# Case study: a minibinder for a Umezawaea anti-sigma factor antagonist

The target was an anti-sigma factor antagonist from Umezawaea.

Target sequence: MRTVPGQDFDAERPRLRVHHRVQDGAVVVEAAGDVDMNTAADLEERLATALASDTPVVADLTGVTFLDSSGLSTLVRCHERGLRAGGSLRLVVATRAVSQPLRLTALDGLLDVYPTLEAALAA

Starting binder sequence: SKEEIKKRGEELNQLGLKIIKEAEEEDFDEDDKQLIDILLFLFEYLFEKLKESDDEEEAEIILSRFSKVIKPLYKILNN

This is the structural model for those sequences.
Amino acid sequence: MRTVPGQDFDAERPRLRVHHRVQDGAVVVEAAGDVDMNTAADLEERLATALASDTPVVADLTGVTFLDSSGLSTLVRCHERGLRAGGSLRLVVATRAVSQPLRLTALDGLLDVYPTLEAALAA
Amino acid sequence: SKEEIKKRGEELNQLGLKIIKEAEEEDFDEDDKQLIDILLFLFEYLFEKLKESDDEEEAEIILSRFSKVIKPLYKILNN
Repeated sequence: MRTVPGQDFDAERPRLRVHHRVQDGAVVVEAAGDVDMNTAADLEERLATALASDTPVVADLTGVTFLDSSGLSTLVRCHERGLRAGGSLRLVVATRAVSQPLRLTALDGLLDVYPTLEAALAA
Repeated sequence: SKEEIKKRGEELNQLGLKIIKEAEEEDFDEDDKQLIDILLFLFEYLFEKLKESDDEEEAEIILSRFSKVIKPLYKILNN
């Protein structure tokens, strides 16, 4: 099987990239790309792993370019998981792609949302 | 009252079912499809929270949030 030049699919680049690190006593989970029915499970797994401890978890969503109901469902489930585990989930939200779904659903009043990583870490 | 809140919740659930059916019958563009998807998620989420609530004050807050779902949905469906 040969590789075809000019293949249009993003087979080499995942639609969602998730990385994590420890910063200022919190686990920071960075997400970039689309959070939808094909990718939300990857984000949820990474957040759930981080939330298994009672340390703060910051989901840095500044790189997220698309968010649908699968993504909203993931954020709500992870929020509730954090509460049950004795930790917390803070969300960094800067793009319209994330802020508008949250505002439309009023989940920006339920979820712990911050405009910058610095603000989320200082809380 | 608790009985009145439950009745209003049931009325909202029936409205949500009608909206879902209308959304499936119409050909919306992708931006409107995403928005409908998000609003129906919120509708279902609020309904589940209303069913779980045993506090009248909490239930009134949940019911008031339904207006944030209904108005945008109505606007989309009547465009």

Every structure and binding outcome here was predicted, and none was measured.

## D37R/I38Q/F41P

D37R/I38Q/F41P, in the binder's second helix, reduced predicted binding. Proline tends to disrupt helices, but neither this candidate nor the starting design docked convincingly, so no contact explained the result.

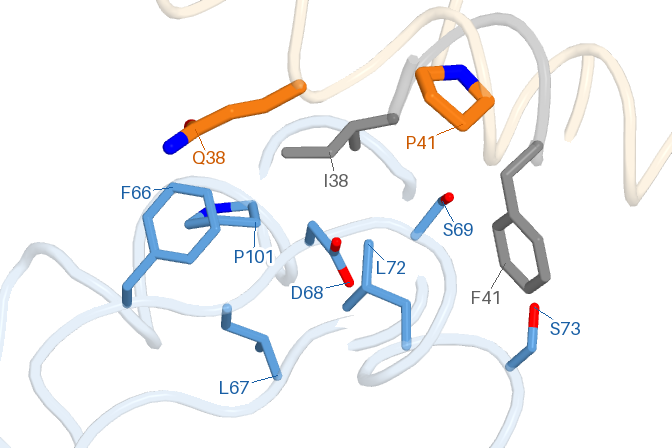
I38Q and F41P near target Phe66, Leu72 and Pro101, with old side chains gray, new ones orange and target residues blue. In every panel, a dashed line is a polar contact in that particular model; the text goes by what most predictions agree on, which may be fewer bonds.

## D37T/L42S/K68R

D37T/L42S/K68R was expected to be a weaker binder than the starting design, still the incumbent. It removed a negative charge and a hydrophobic side chain from helix 2, kept a positive charge in helix 3, and found no reliable pose.

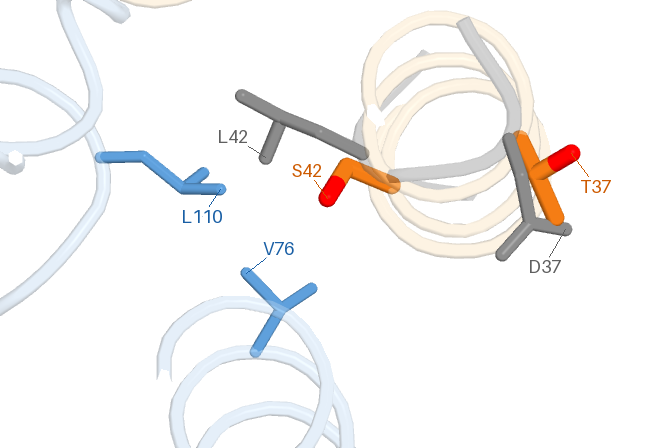
D37T and L42S near target Val76 and Leu110, with the old binder overlaid on the new pose.

## F41L/L42F/Y45Q

F41L/L42F/Y45Q was computed to be unfavorable. Swapping neighboring hydrophobic residues and replacing the ring of binder Tyr45 with an amide left the binding mode unresolved.

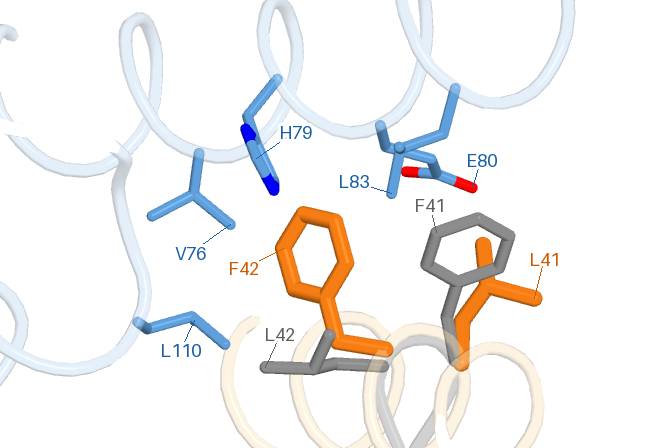
F41L and L42F near target Val76, Glu80 and Leu110, with the old binder superimposed.

## F41Q/L42A

F41Q/L42A was predicted to impair binding. The pair stripped nonpolar surface from helix 2, though the docking was too uncertain to tie that loss to the outcome.

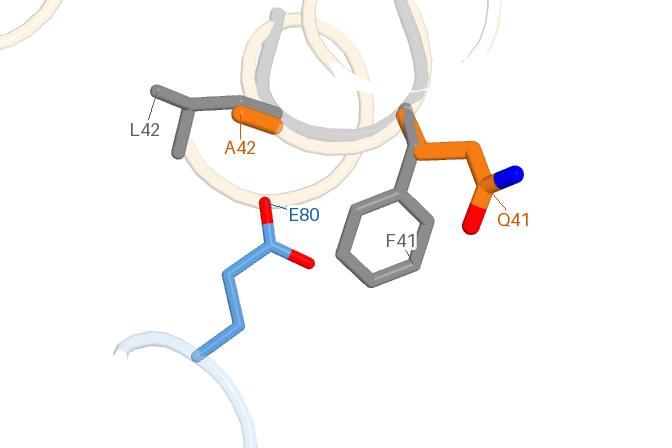
F41Q and L42A near target Glu80, with the old binder superimposed.

## D37Y/I38V/K49E

D37Y/I38V/K49E was expected to hurt binding. An added ring, a shorter branched side chain and a charge reversal along helix 2 produced no trustworthy interface.

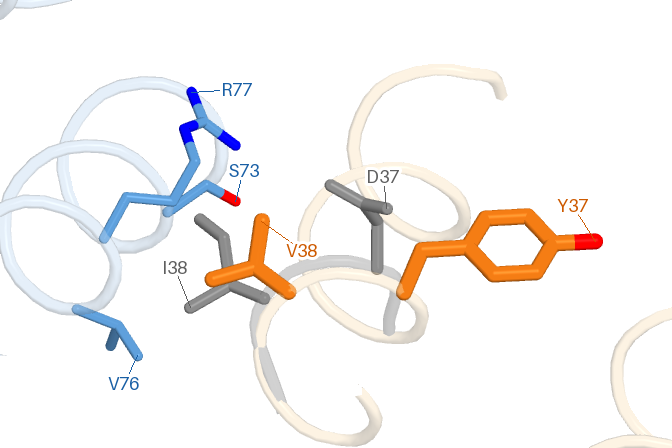
I38V and D37Y near target Ser73, Val76 and Arg77, with the old binder superimposed.

## I38M/L42H

With I38M/L42H, predicted binding fell. Flexible methionine and polar histidine replaced branched hydrophobic residues a helical turn apart, and the binder's placement stayed in doubt.

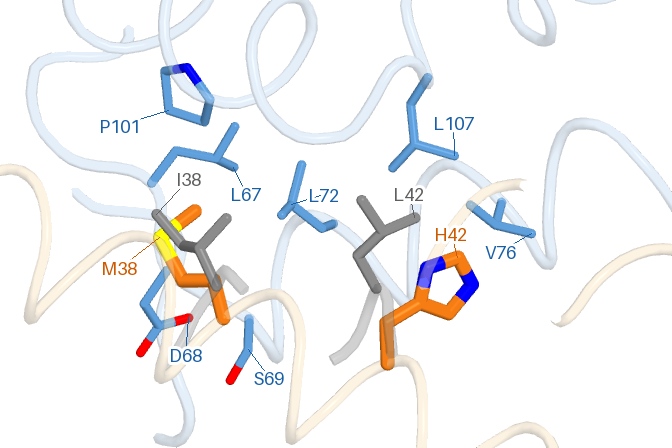
I38M and L42H near target Leu72, Val76 and Leu107.

## L42Q

L42Q alone was computed to be unfavorable. The position became polar with little change in size, but the models could not say what it faced.

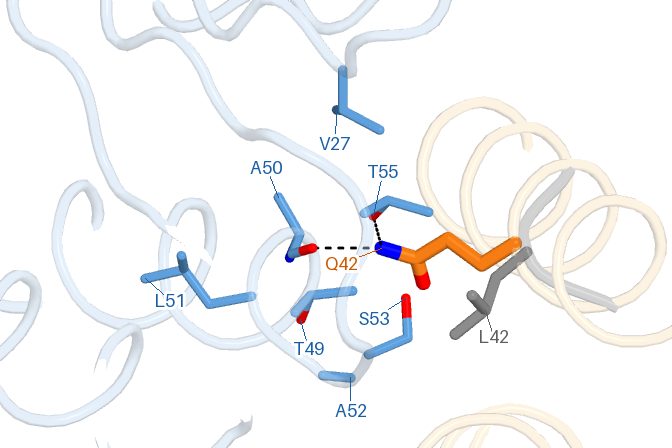
L42Q near target Val27, Leu51 and Thr55, with the old binder superimposed.

## D37A/L42F

D37A/L42F gave a candidate expected to bind more weakly. Both mutations made helix 2 more hydrophobic, yet that did not settle it onto the target.

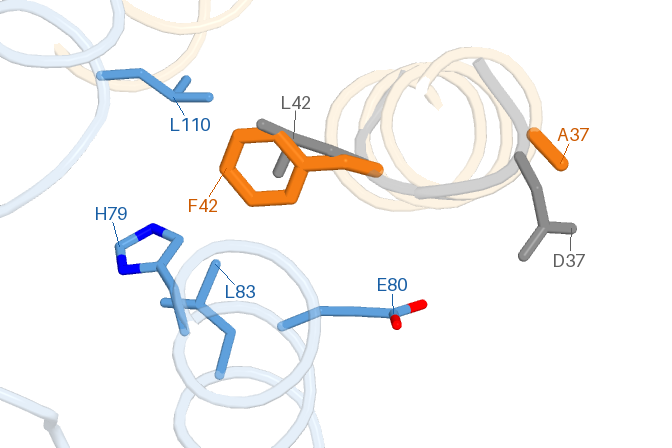
L42F and D37A near target His79, Leu83 and Leu110, with the old binder superimposed.

## F41L/L42S/K68R

F41L/L42S/K68R reduced predicted binding. Smaller residues in helix 2, with a conservative change in helix 3, again gave no dependable contacts to interpret.

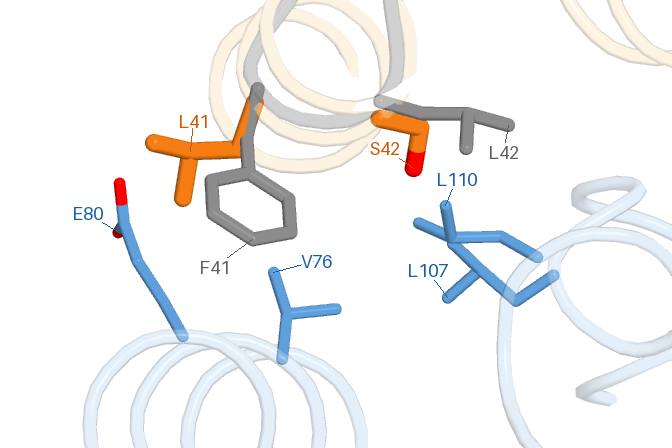
F41L and L42S near target Val76, Leu107 and Leu110, with the old binder superimposed.

## D37E

D37E was expected to hurt binding. It merely lengthened an acidic side chain by a methylene, and the uncertain pose offered no explanation.

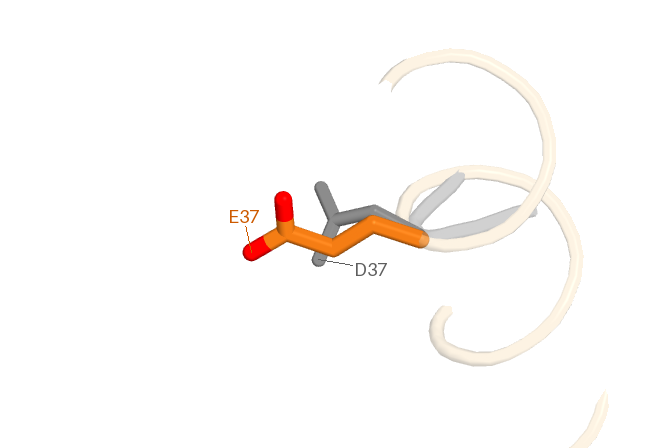
D37E with the old binder superimposed and no target residue close enough to draw.

## Q34N/I38N/Y45F

Q34N/I38N/Y45F was predicted to impair binding. It shortened an amide, made position 38 polar and removed a hydroxyl, without yielding a credible complex.

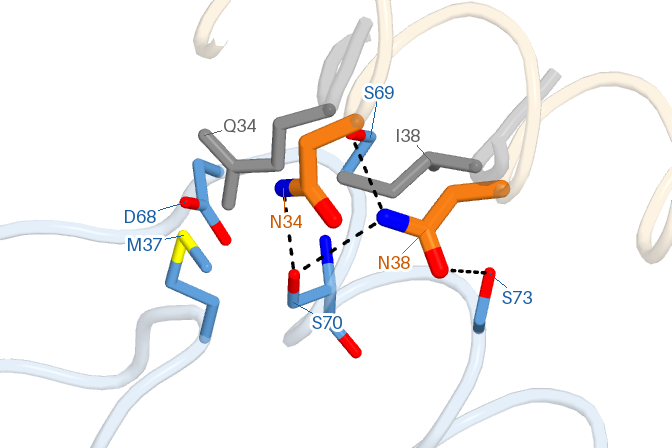
I38N and Q34N near target Met37, Asp68 and Ser69, with the old binder superimposed.

## L39M/L42V

L39M/L42V was computed to be unfavorable. Reshaping these helix 2 residues while keeping them hydrophobic left the docking undefined.

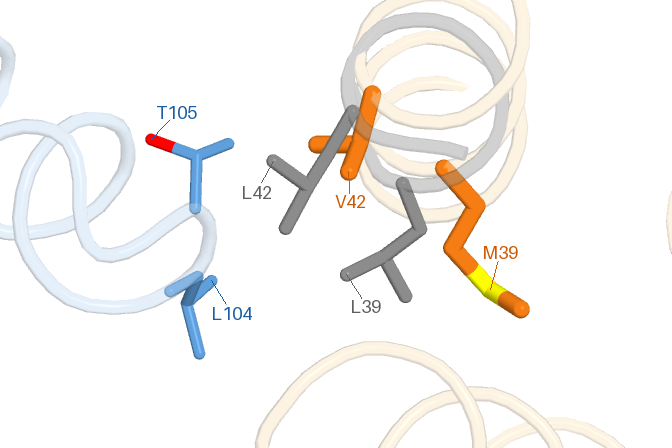
L42V and L39M near target Leu104 and Thr105.

## L39V/Y45K

L39V/Y45K was expected to be a weaker binder. It trimmed a leucine and traded an aromatic ring for a positive charge, with no reliable pose to account for the decline. The starting design remained the incumbent.

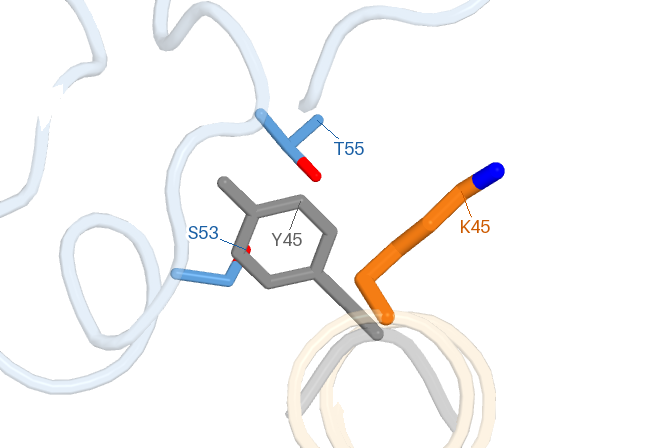
Y45K near target Ser53 and Thr55, with the old binder superimposed.

## F41W/D54E

F41W/D54E improved predicted binding and became the incumbent. Where Phe41 had lacked a defined position against the target, Trp41 packed against target Ser69, Leu72, Ser73, Val76, Thr105 and Leu107, and hydrogen-bonded to Ser73.

Tryptophan offers a broader ring than phenylalanine and a hydrogen-bond donor, which plausibly suited this mixture of aliphatic and hydroxyl-bearing residues. Binder Glu54, in a loop, made no lasting target contact. Trp41 was thus the likelier cause, although the mutations were not tested separately.

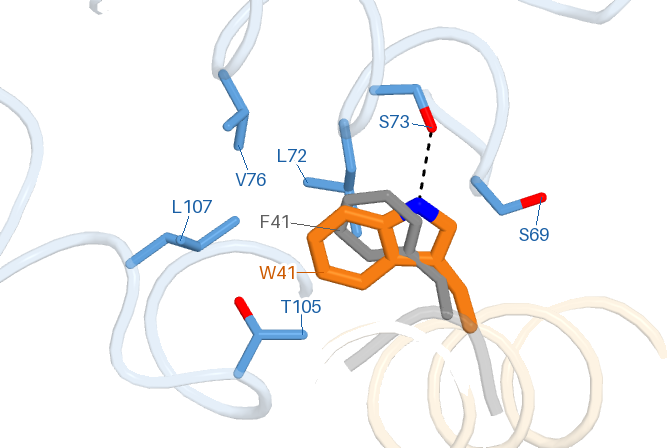
F41W among target Ser69, Leu72, Ser73, Val76, Thr105 and Leu107.

## D31E/L42A/S64G

D31E/L42A/S64G was expected to be a stronger binder, and all three mutations were carried forward. Ala42 kept the contact that Leu42 had made with target Thr105. Glu31 grazed target Gln100, whereas Asp31 had had no steady partner, and position 64 in helix 3 stayed out of contact.

Elsewhere, binder Ile38, Leu39 and Arg65 gained packing against target Thr105, Leu104 and Ala106, respectively. Binder Asp37 left target Ser69, and Trp41 lost both its Thr105 contact and its hydrogen bond to Ser73, so that bond appeared dispensable.

The smaller alanine may have let neighboring residues settle closer. Its contribution was not isolated, however, and it had not sufficed earlier alongside F41Q.

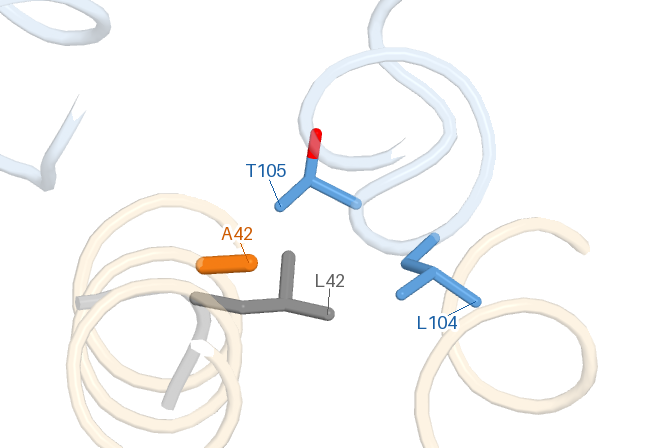
L42A beside target Leu104 and Thr105.

## R65P

R65P was predicted to improve binding greatly and gave the next incumbent. In helix 3, Arg65 had packed against target Ala106 and Leu110. Pro65 kept only Leu110, while binder Leu35 in helix 2 gained contact with target Leu104.

A compact, nonpolar ring is a reasonable partner for leucine, and proline's constrained backbone may have adjusted how the helices sat. The contacts alone did not explain so large a gain.

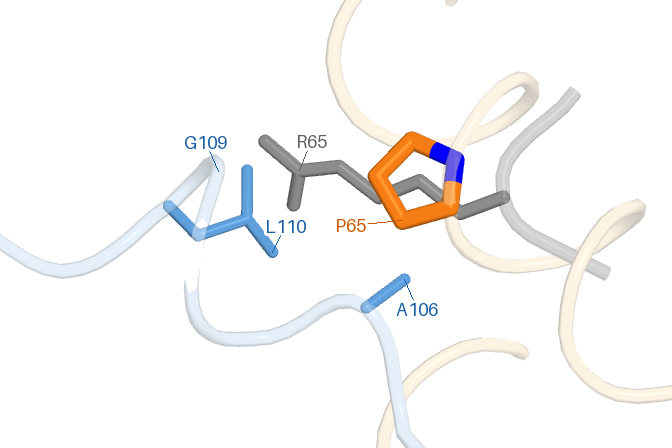
R65P beside target Ala106, Gly109 and Leu110.

## Q34N/I38N/W41F

Q34N/I38N/W41F sharply reduced predicted binding. Asn34 still touched target Phe66 but lacked the hydrogen bond that Gln34 had made to the backbone of target Leu67. Ile38 had packed against target Asp68, Leu72, Pro101 and Thr105. Asn38 lost Pro101 and Thr105 and instead hydrogen-bonded to the backbone of target Ser69. Phe41 kept most of tryptophan's partners but no longer reached Ser69.

Binder Glu31 also lost the salt bridge it had formed in the incumbent with target Arg96. Binder Asp37 gave up a hydrogen bond to the Ser69 backbone, along with its closeness to the like-charged Asp68, and binder Tyr45 gained packing against target Glu80.

Placing an amide in a partly hydrophobic site and shrinking the nearby ring probably cost more than the new contacts repaid, though no single mutation could be blamed. The candidate was dropped.

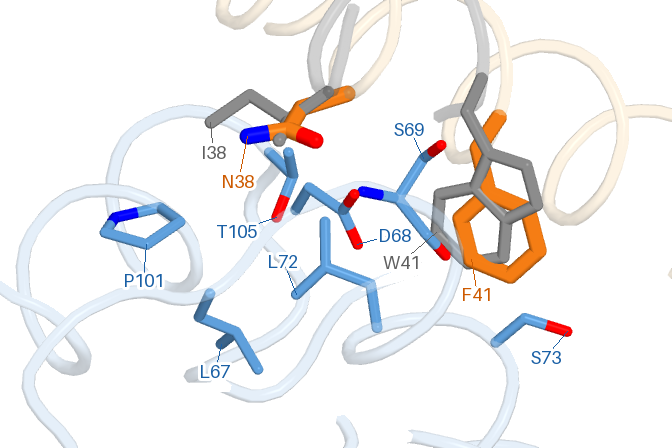
I38N and W41F near target Asp68, Ser69, Leu72, Pro101 and Thr105.

## E31D/W41F/P65R

E31D/W41F/P65R was expected to be a much weaker binder, leaving the incumbent in place. Asp31 lost the salt bridge to target Arg96, perhaps because it was too short. Phe41 retained target Ser69, Leu72, Ser73 and Val76 but lost Leu107. Arg65 only brushed target Gly109 and Leu110, where Pro65 had packed against Leu110, and binder Leu35 lost target Leu104.

W41F had now featured in both steep declines, with less ring coverage each time. That supported a preference for tryptophan without proving it.

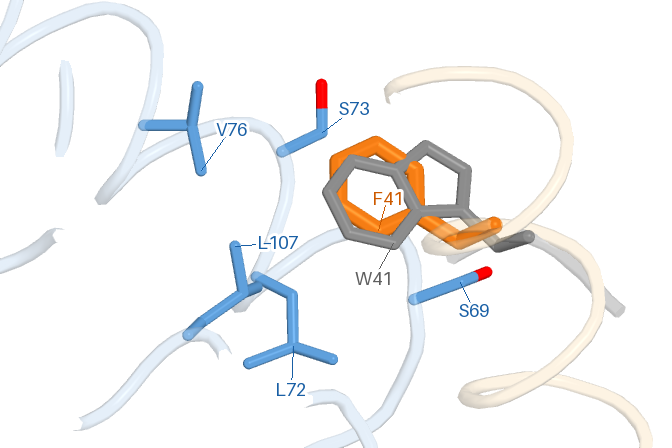
W41F among target Ser69, Leu72, Ser73, Val76 and Leu107.

## Q34N/P65R/P72A

Q34N/P65R/P72A was computed to be favorable and replaced the incumbent. Asn34 preserved glutamine's contact with target Phe66 and its hydrogen bond to the Leu67 backbone, and added packing against Asp68. Like Pro65, Arg65 packed against target Leu110, but it also lay against Ala106 and hydrogen-bonded to the backbones of Ala106 and Gly109. Ala72, like Pro72, made only marginal contact with target Leu104.

Binder Ile38 exchanged target Leu72 for Ser69. Binder Asp37 lost its hydrogen bond to the Ser69 backbone but also moved clear of Asp68, possibly easing repulsion.

Q34N and P65R had each appeared in a much poorer candidate, so their value seemed to depend on context. Here Trp41, Ile38 and Glu31 were intact, and removing Pro72 may have regularized helix 3 and helped position the arginine. The gain could be credited only to the set.

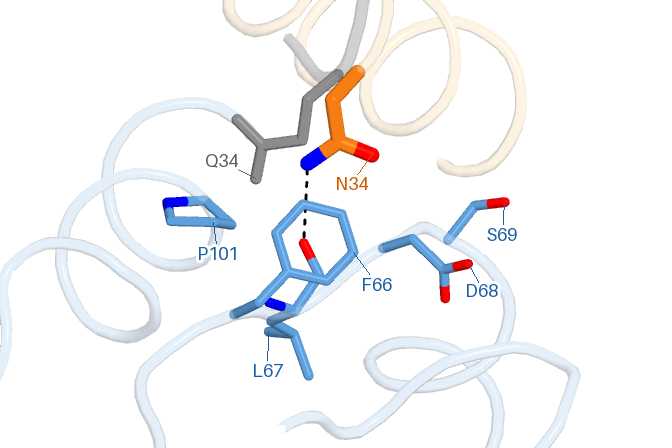
Q34N near target Phe66, Leu67, Asp68, Ser69 and Pro101.

## What the predictions favor

That candidate was the best overall, with a confidently modelled interface and far better predicted binding than the start. It carried D31E/Q34N/F41W/L42A/D54E/S64G/P72A, with Arg65 restored.

Final binder sequence: SKEEIKKRGEELNQLGLKIIKEAEEEDFDEEDKNLIDILLWAFEYLFEKLKESEDEEEAEIILGRFSKVIKALYKILNN

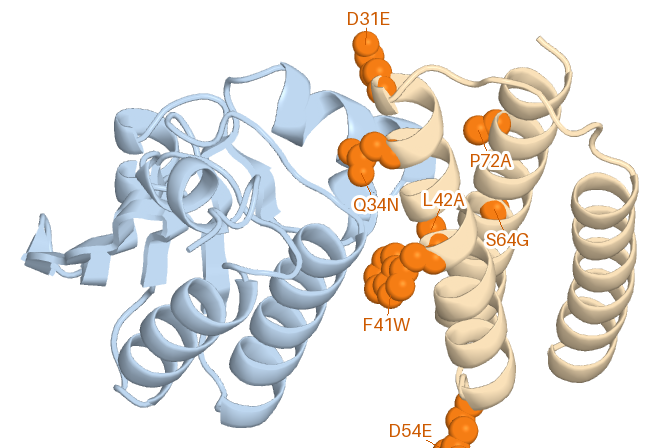
The final complex, with the target pale blue, the binder pale orange and side chains that differ from the start as orange spheres.

The predictions favored a hydrophobic center on binder helix 2. Position 41 suited a large aromatic, with tryptophan spanning target Ser69, Leu72, Ser73, Val76 and Leu107. Position 38 suited an aliphatic residue reaching target Pro101, and a small alanine at 42 was enough for Thr105. Binder Leu35 and Leu39 covered target Leu104, while Lys68 and Val69 from helix 3 met target Ala106 and Thr105.

Around this center, the models favored well-placed polar groups. Binder Glu31 and Lys49 formed salt bridges with target Arg96 and Glu80, respectively, Tyr45 hydrogen-bonded to Glu80, and an amide at 34 reached the target's Leu67 backbone. Binder position 65 accepted either proline against Leu110 or, in the right setting, arginine bonded to the nearby target backbone.

On evidence from combined mutations, the predictions argued against a smaller ring at binder position 41, a polar residue at 38 and a shorter acid at 31.